The target, the C-type lectin domain of human asialoglycoprotein receptor 2: CCPVNWVEHQGSCYWFSHSGKAWAEAEKYCQLENAHLVVINSWEEQKFIVQHTNPFNTWIGLTDSDGSWKWVDGTDYRHNYKNWAVTQPDNWHGHELGGSEDCVEVQPDGRWNDDFCLQVYRWVCEK

The starting design, a 63-residue minibinder with three helices: QIDKKKFREKYKELAQNAKKYAESLEDLIEILSAYAEYFAEKNPEAEEIIYEVMDEVLEEFLQ

Computed backbone of the complex, before any changes:
């Protein structure tokens, strides 16, 4: 069974924050709960996640801080589900301010956007 | 080297977004201080703008 305040979906447990953290702090929070930032493996999982995150921008467990996209749980990025936003990256706040876009968030429309990792968003833990 | 007007607009958007996720004034100060340290280091010419925007956003939060 999932812990109190965690949501079960297709054999996994998910926790949806109501506060914000930078990406690394969010992942650390998840790790302290023996979990990780959510790894989205399918359209069905994507739909479930967005149903609970809308309308807030939300961190997921995808990052390229070492030069290539990696899921936090080791899932192979190249052969996994993807849902990137089509128009990129004209309104990138971190980039225009001299930062880099190494972390991935889900936008209100469900599309993924790479964003400045110190940006504060809600997050989702999965275990 | 930087377009200060454009920088101010974009930095203001970033700082205002933090208000949506801060749970308290103390939380917002922590978030904005971390932003200020990071971006002032990357943009020394914008340091005054960064701290001016931080003060503006904190004042708006207290309304």
């Amino acid at each position: 069974c999932c812990p109190v305040n965690w949501v079960e979906h297709q054999g996994s447990c998910y926790w949806f924050s109501h506060s914000g953290k930078a990406w690394a702090e969010a992942e650390k929070y998840c790790q302290l709960e023996n979990a990780h930032l959510v790894v989205i493996n399918s359209w069905e999982e994507q739909k479930f996640i967005v149903q609970h995150t809308n309308p807030f921008n939300t961190w997921i467990g995808l990052t390229d801080s070492d030069g290539s996209w990696k899921w936090v749980d080791g899932t192979d990025y190249r052969h996994n589900y993807k849902n990137w936003a089509v128009t990129q990256p004209d309104n990138w706040h971190g980039h225009e301010l001299g930062g880099s876009e190494d972390c991935v968030e889900v936008q209100p429309d469900g599309r993924w956007n790479d964003d400045f990792c110190l940006q504060v968003y809600r997050w989702v833990c999965e275990k | 080297q930087i377009d200060k007007k454009k920088f101010r607009e974009k930095y203001k958007e970033l700082a205002q977004n933090a208000k949506k996720y801060a749970e308290s004034l103390e939380d917002l100060i922590e978030i904005l201080s971390a932003y200020a340290e990071y971006f002032a280091e990357k943009n020394p010419e914008a340091e005054e703008i960064i701290y001016e925007v931080m003060d503006e956003v904190l004042e708006e939060f207290l309304q």

The site consists mostly of target loops. Leu97, Phe116, Leu118, Val120 and Tyr121 offer nonpolar surface, with polar groups such as Glu25, Asn57, Asp115 and Gln119 nearby. At the start, binder helix 1 reaches from target Leu97 to Arg122, while helix 2 presents Ile31, Tyr35, Tyr38 and Phe39. All structures and binding effects here come from computation rather than experiment.

Problem: How does the binder swap E47K compare with the starting design?

Solution: It is predicted to be tolerated. Position 47 lies on helix 3, and neither glutamate nor lysine keeps up a contact with the target, which may be why reversing the charge matters little. The starting design remains the running best.

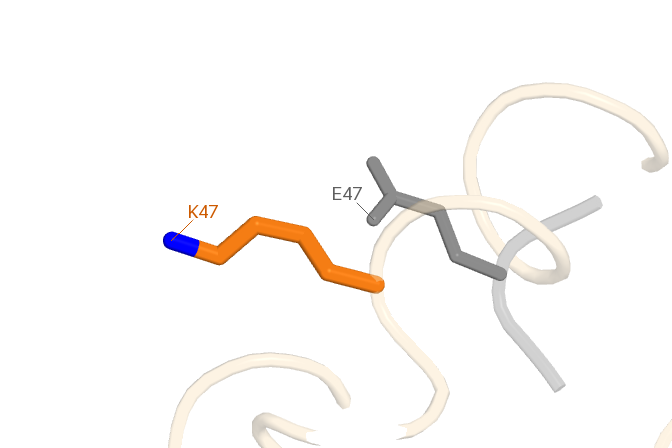
E47K is shown with the old side chain gray and the new one orange; target residues, blue in close-ups, are too distant to appear. Only one of the repeated predictions is pictured each time, with dashes for its possible hydrogen bonds; a bond that most other predictions lack is treated as absent in the text.

Problem: What happens with F7S, Y11I and Y21M together on helix 1?

Solution: Predicted binding is about unchanged, and the swaps are dropped. Binder Phe7 and Tyr11 originally touch target Leu97, while binder Tyr21 lies against Val120, Tyr121 and Arg122. The mutant cannot be placed reliably, so contacts cannot explain the result.

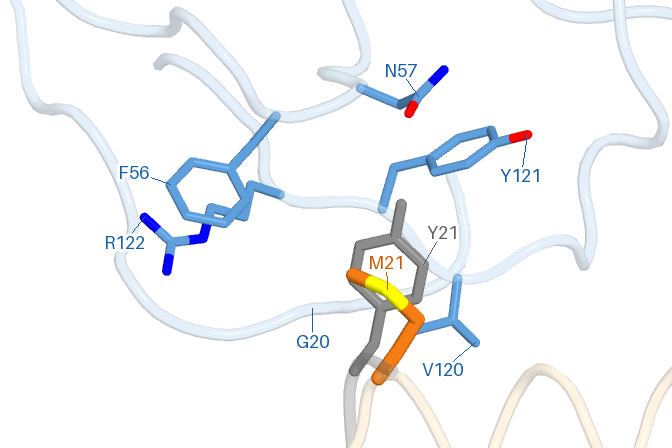
Y21M is shown with target Phe56, Asn57, Val120, Tyr121 and Arg122.

Problem: How does F39L on helix 2 fare?

Solution: It ranks about level with the running best, which stays. Binder Phe39 rests against target Leu97 and Phe116. Leucine is also nonpolar, but whether it keeps those contacts is unclear because the mutant's placement is uncertain.

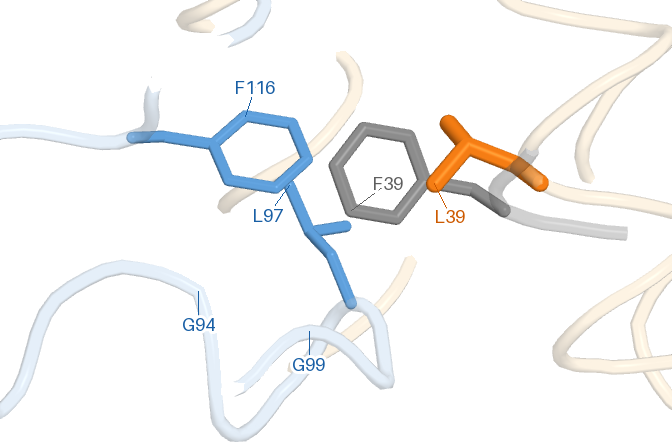
F39L is shown with target Gly94, Leu97, Gly99 and Phe116.

Problem: What does the neighboring swap Y38I do?

Solution: Predicted binding is improved, and this mutant becomes the running best. Binder Tyr38 touches target Gly99, Phe116 and Leu118, whereas isoleucine keeps only Leu118. Helix 1 gains contacts, however: Lys10 with target Leu97, Leu14 with Gln119, and a hydrogen bond from Asn17 to the Val120 backbone. The smaller side chain may let the binder settle differently.

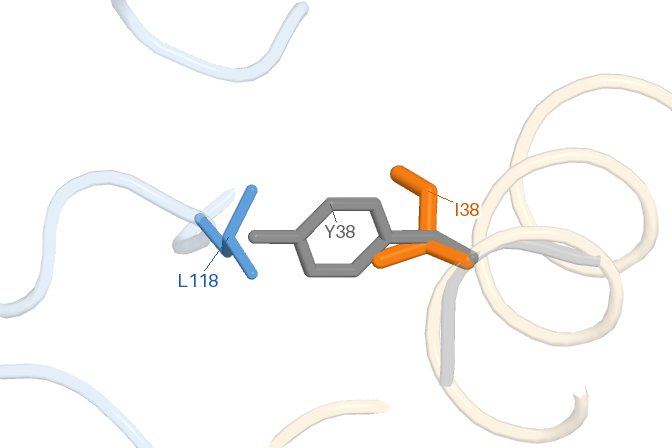
Y38I is shown with target Leu118, the old binder overlaid on the new pose.

Problem: What follows from combining L14K, N17M and Y35W?

Solution: The mutant scores above the running best and replaces it. On helix 1, Leu14 touches target Leu97, Phe116 and Gln119; lysine keeps Phe116, forms a salt bridge with Asp115 and hydrogen-bonds through its backbone to Gln119. Binder Met17 gives up asparagine's hydrogen bonds and lies along target Gln119 and Tyr121.

On helix 2, Trp35 retains tyrosine's contact and backbone hydrogen bond with target Leu118, trading Val120 for Phe116 and Gln119. Charge pairing and broader nonpolar coverage plausibly help, though no swap can be credited alone.

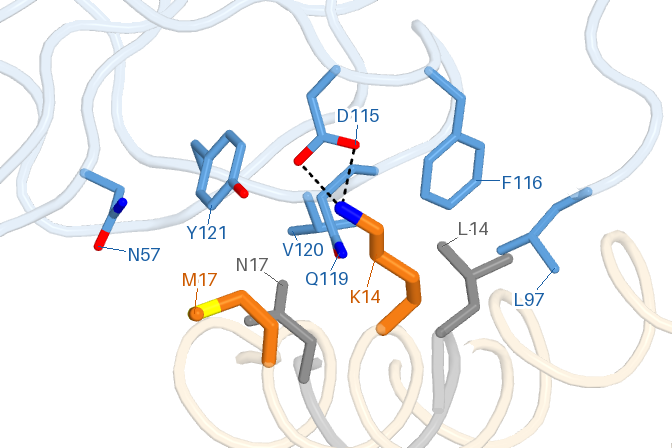
L14K and N17M are shown with target Asp115, Phe116, Gln119 and Tyr121.

Problem: How does helix 2 respond to A34K, I38Y and K42N?

Solution: The combination is computed to be favorable and is carried forward. Where alanine has no lasting contact, binder Lys34 forms a salt bridge with target Glu25. Binder Tyr38 touches target Leu118 as isoleucine does, and Asn42 loses lysine's contact with target Gly98. The new charge pair is a plausible cause; the return of tyrosine need not be helpful in itself.

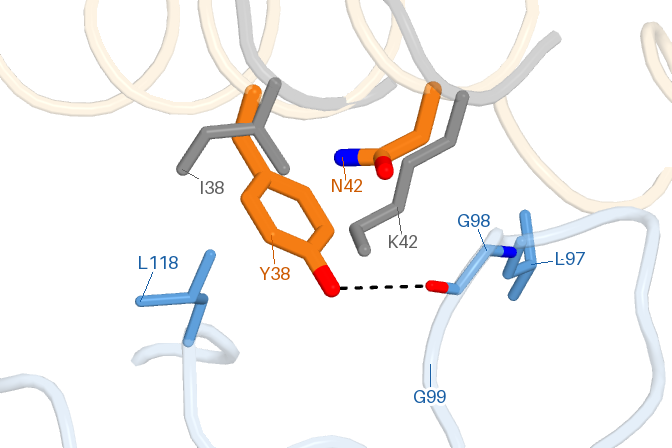
I38Y and K42N are shown with target Leu97, Gly98, Gly99 and Leu118.

Problem: What is the effect of M17N, I31L and N43R?

Solution: Predicted binding is greatly reduced, so the running best stands. Binder Asn17 only grazes target Gln119 and loses methionine's contact with Tyr121. Binder Leu31 still meets target Val120. In the binder loop, Arg43 replaces faint contacts with a hydrogen bond to the target His95 backbone and a contact with Gly98. Binder Lys14 and Tyr21 lose backbone hydrogen bonds, so a loosened helix 1 may outweigh the gains.

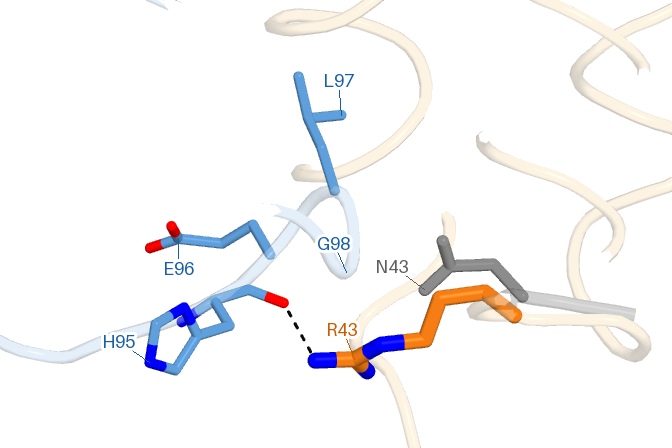
N43R is shown with target His95, Glu96, Leu97 and Gly98.

Problem: Where does a mutant with K6L, K14N and F39Y rank?

Solution: It ranks far worse and is discarded. In the running best, Lys6 only brushes the target, Lys14 pairs with target Asp115, and Phe39 meets target Leu97 and Phe116. Neutral asparagine cannot form that salt bridge, but without a reliable model of the complex this explanation is tentative.

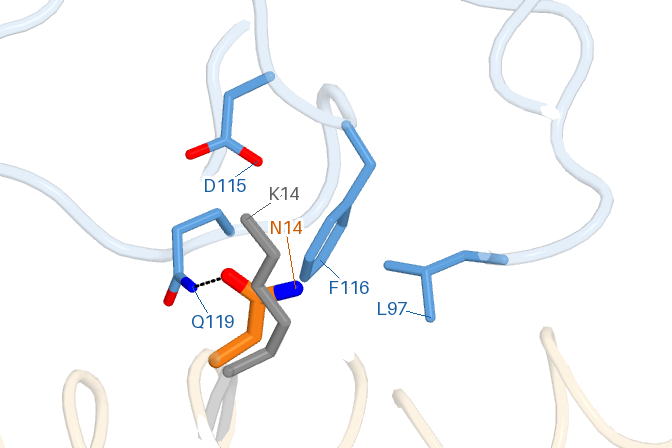
K14N is shown with target Leu97, Asp115, Phe116 and Gln119.

Problem: What do M17V, F39M and N43Y do together?

Solution: They are computed to be unfavorable and are not kept. Binder Val17 still touches target Gln119 and Tyr121, and Met39 still touches target Leu97 and Phe116. Binder Tyr43 adds a hydrogen bond to the target Gly98 backbone. These contacts do not explain the decline, though losses along helix 1, including Lys10 against target Trp92, may contribute.

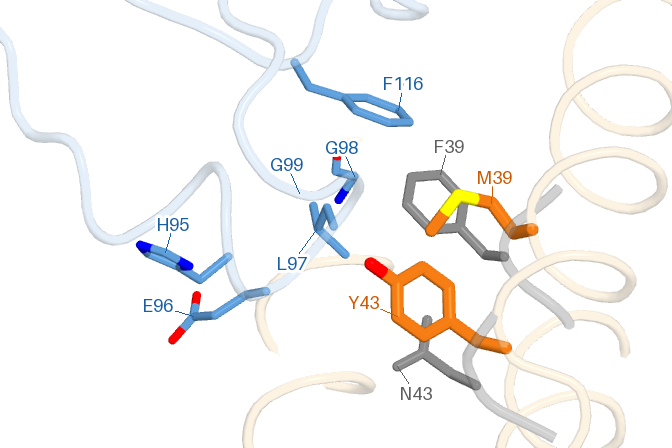
N43Y and F39M are shown with target Leu97, Gly98 and Phe116.

Problem: How do K14Y, Y38V and F39H fare?

Solution: They are predicted to be severely damaging, leaving the running best in place. The swaps remove the charge facing target Asp115, shorten the side chain against Leu118 and put a more polar ring at the position facing Leu97 and Phe116. Any of these could matter, and the mutant's pose is too uncertain to say more.

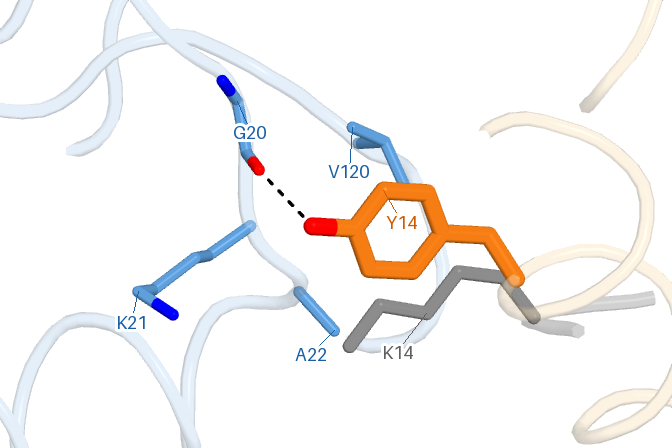
K14Y is shown with target Gly20, Lys21, Ala22 and Val120, the old binder overlaid on the new pose.

Problem: What comes of Y11F, A40V and F61L, one swap on each helix?

Solution: The mutant is predicted to be advantageous and becomes the running best. Binder Phe11 loses tyrosine's contact with target Leu97, and positions 40 and 61 have no persistent target contact before or after. Target Phe116 gains a contact with binder Tyr38 and loses that with Lys14. The interface offers no clear explanation; altered packing within the binder is one possibility.

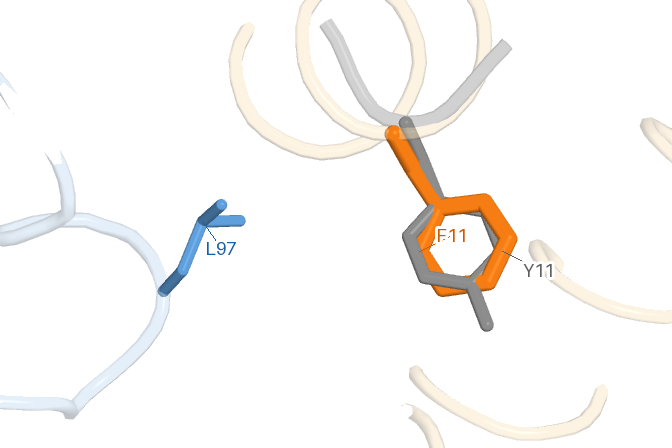
Y11F is shown with target Leu97.

Problem: How does the set K10M, I31Y and F39I compare?

Solution: It is predicted to be tolerated, and the running best stays. Binder position 10 moves from target Trp92 to Glu96 and Leu97. Binder Tyr31 keeps target Val120 and adds hydrogen bonds to Glu25 and the Ala22 backbone, while Ile39 keeps target Leu97 but loses Phe116. Gains and losses may cancel, and new hydrogen bonds must also repay the cost of displacing water.

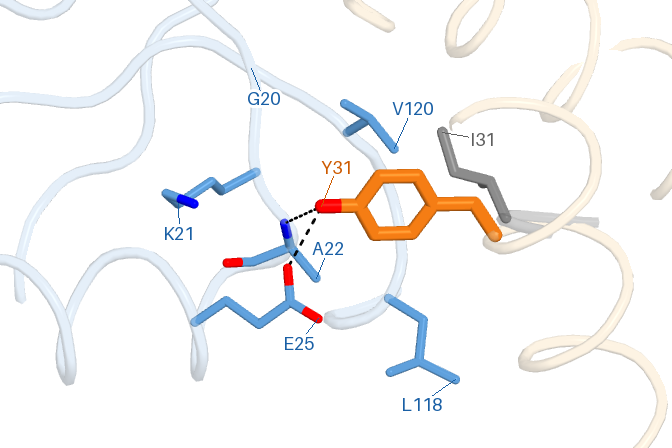
I31Y is shown with target Ala22, Glu25, Leu118 and Val120.

Problem: What happens with Y21V, W35Y and L61F?

Solution: This mutant scores far below the running best and is dropped. Binder Tyr21 spans target Phe56, Val120, Tyr121 and Arg122 and hydrogen-bonds to Asn57; valine reaches only Gly20 and Val120. Binder Tyr35 bonds to target Gln119 and Val120 but loses tryptophan's hold on Leu118, and position 61 stays out of contact. The salt bridge to target Glu25 also disappears. Shrinking both aromatic side chains may spoil the fit.

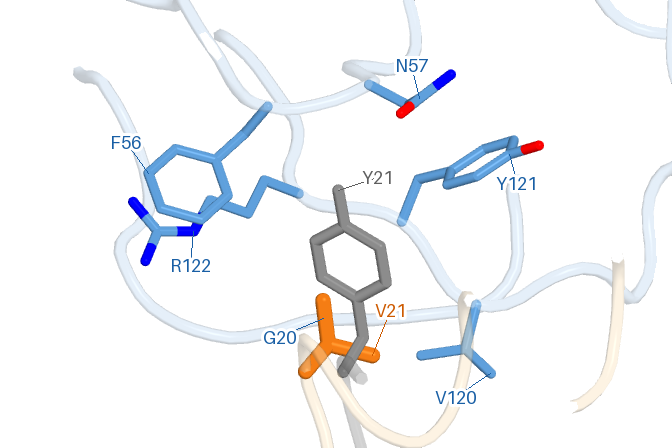
Y21V is shown with target Gly20, Phe56, Asn57, Val120, Tyr121 and Arg122.

Problem: What is the effect of K6T, K14N and F39M?

Solution: The mutant ranks worse and is set aside. Binder Thr6 meets target Glu96 more fully than lysine does, and Met39 preserves the contacts with target Leu97 and Phe116. Binder Asn14 touches target Trp92 and hydrogen-bonds to Gln119, but the Asp115 salt bridge is gone. That loss is a reasonable suspect, although F39M could contribute too.

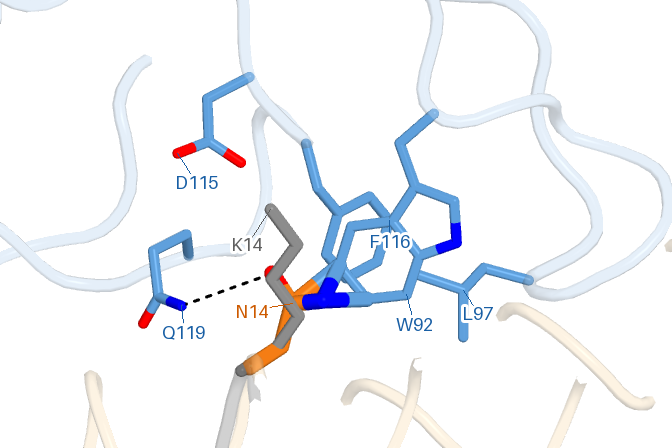
K14N is shown with target Trp92, Asp115, Phe116 and Gln119.

Problem: Where do M17N, Y21F and W35Y leave the design?

Solution: Predicted binding is sharply reduced, and none is kept. Binder Asn17 trades target Tyr121 for a hydrogen bond to the Val120 backbone. Binder Phe21, lacking a hydroxyl, loses the bonds to target Asn57 along with the Phe56 contact. Binder Tyr35 keeps target Phe116 and Leu118 but loses Gln119, and binder Lys14 parts from Asp115. Together, the swaps seem to disturb interactions beyond their own positions.

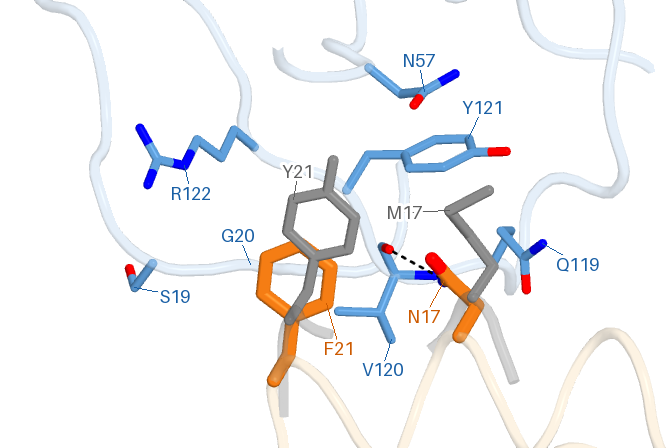
Y21F and M17N are shown with target Asn57, Gln119, Val120, Tyr121 and Arg122.

Problem: How does a mutant with M17S, F39K and N42S fare?

Solution: Predicted binding is essentially unchanged, so the running best holds. Binder Ser17 only skims target Gln119 and Tyr121, and Ser42 loses the Gly98 contact that Asn42 makes in the running best. Binder Lys39 leaves target Phe116 but keeps Leu97 and hydrogen-bonds to the His95 and Glu96 backbones. Those bonds may offset the losses, which include the salt bridge to target Glu25.

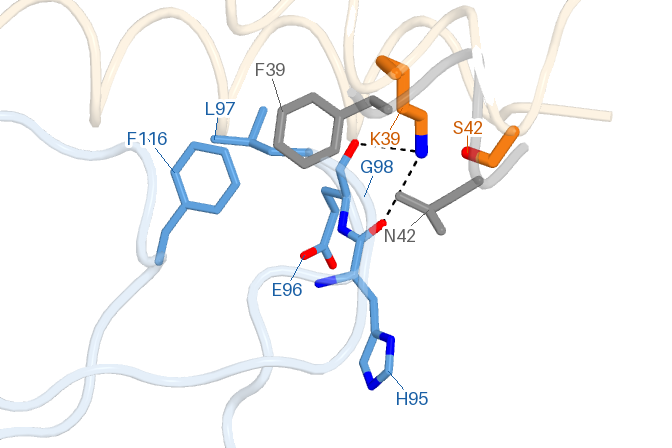
F39K and N42S are shown with target His95, Glu96, Leu97, Gly98 and Phe116.

The overall best carries Y11F, L14K, N17M, A34K, Y35W, A40V, K42N and F61L. It ranks far better than the start, and its interface is predicted with confidence.

Its sequence: QIDKKKFREKFKEKAQMAKKYAESLEDLIEILSKWAEYFVENNPEAEEIIYEVMDEVLEELLQ

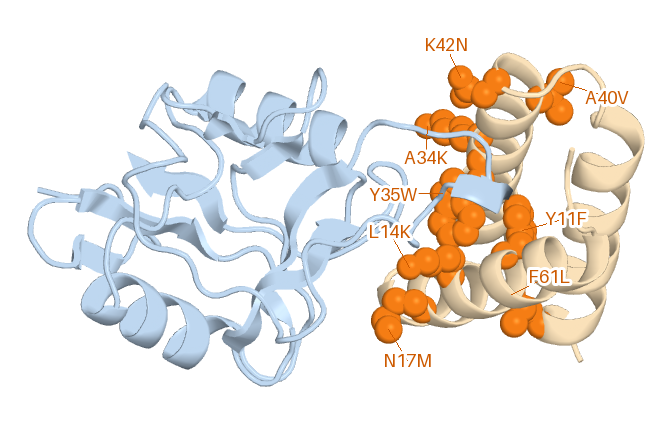
The final complex is shown with the target pale blue, the binder pale orange and side chains that differ from the start as orange spheres.

The predictions favor a binder that covers the target's stretch from Phe116 to Arg122 with large side chains, some of which also form hydrogen bonds. Binder Trp35 lies over target Phe116, Leu118 and Gln119 and bonds to the Leu118 backbone. Binder Tyr21 covers target Val120 through Arg122 and bonds to Asn57, while binder Met17 and Ile31 add nonpolar contact. Around this patch, the favored design pairs Lys14 with target Asp115 and Lys34 with target Glu25. The former has more support, since every mutant replacing Lys14 ranks worse, whereas the Glu25 bridge is lost in a tolerated mutant.

Other binder positions allow some choice. Isoleucine or tyrosine at 38 can meet target Leu118, and phenylalanine, isoleucine or lysine at 39 can meet target Leu97. The predictions argue against removing the charge at 14, returning to asparagine at 17 (although serine appears in a tolerated mutant), or replacing Tyr21 and Trp35 together. Because most swaps come in groups, these preferences are inferences about combinations, and an added hydrogen bond is no guarantee of better predicted binding.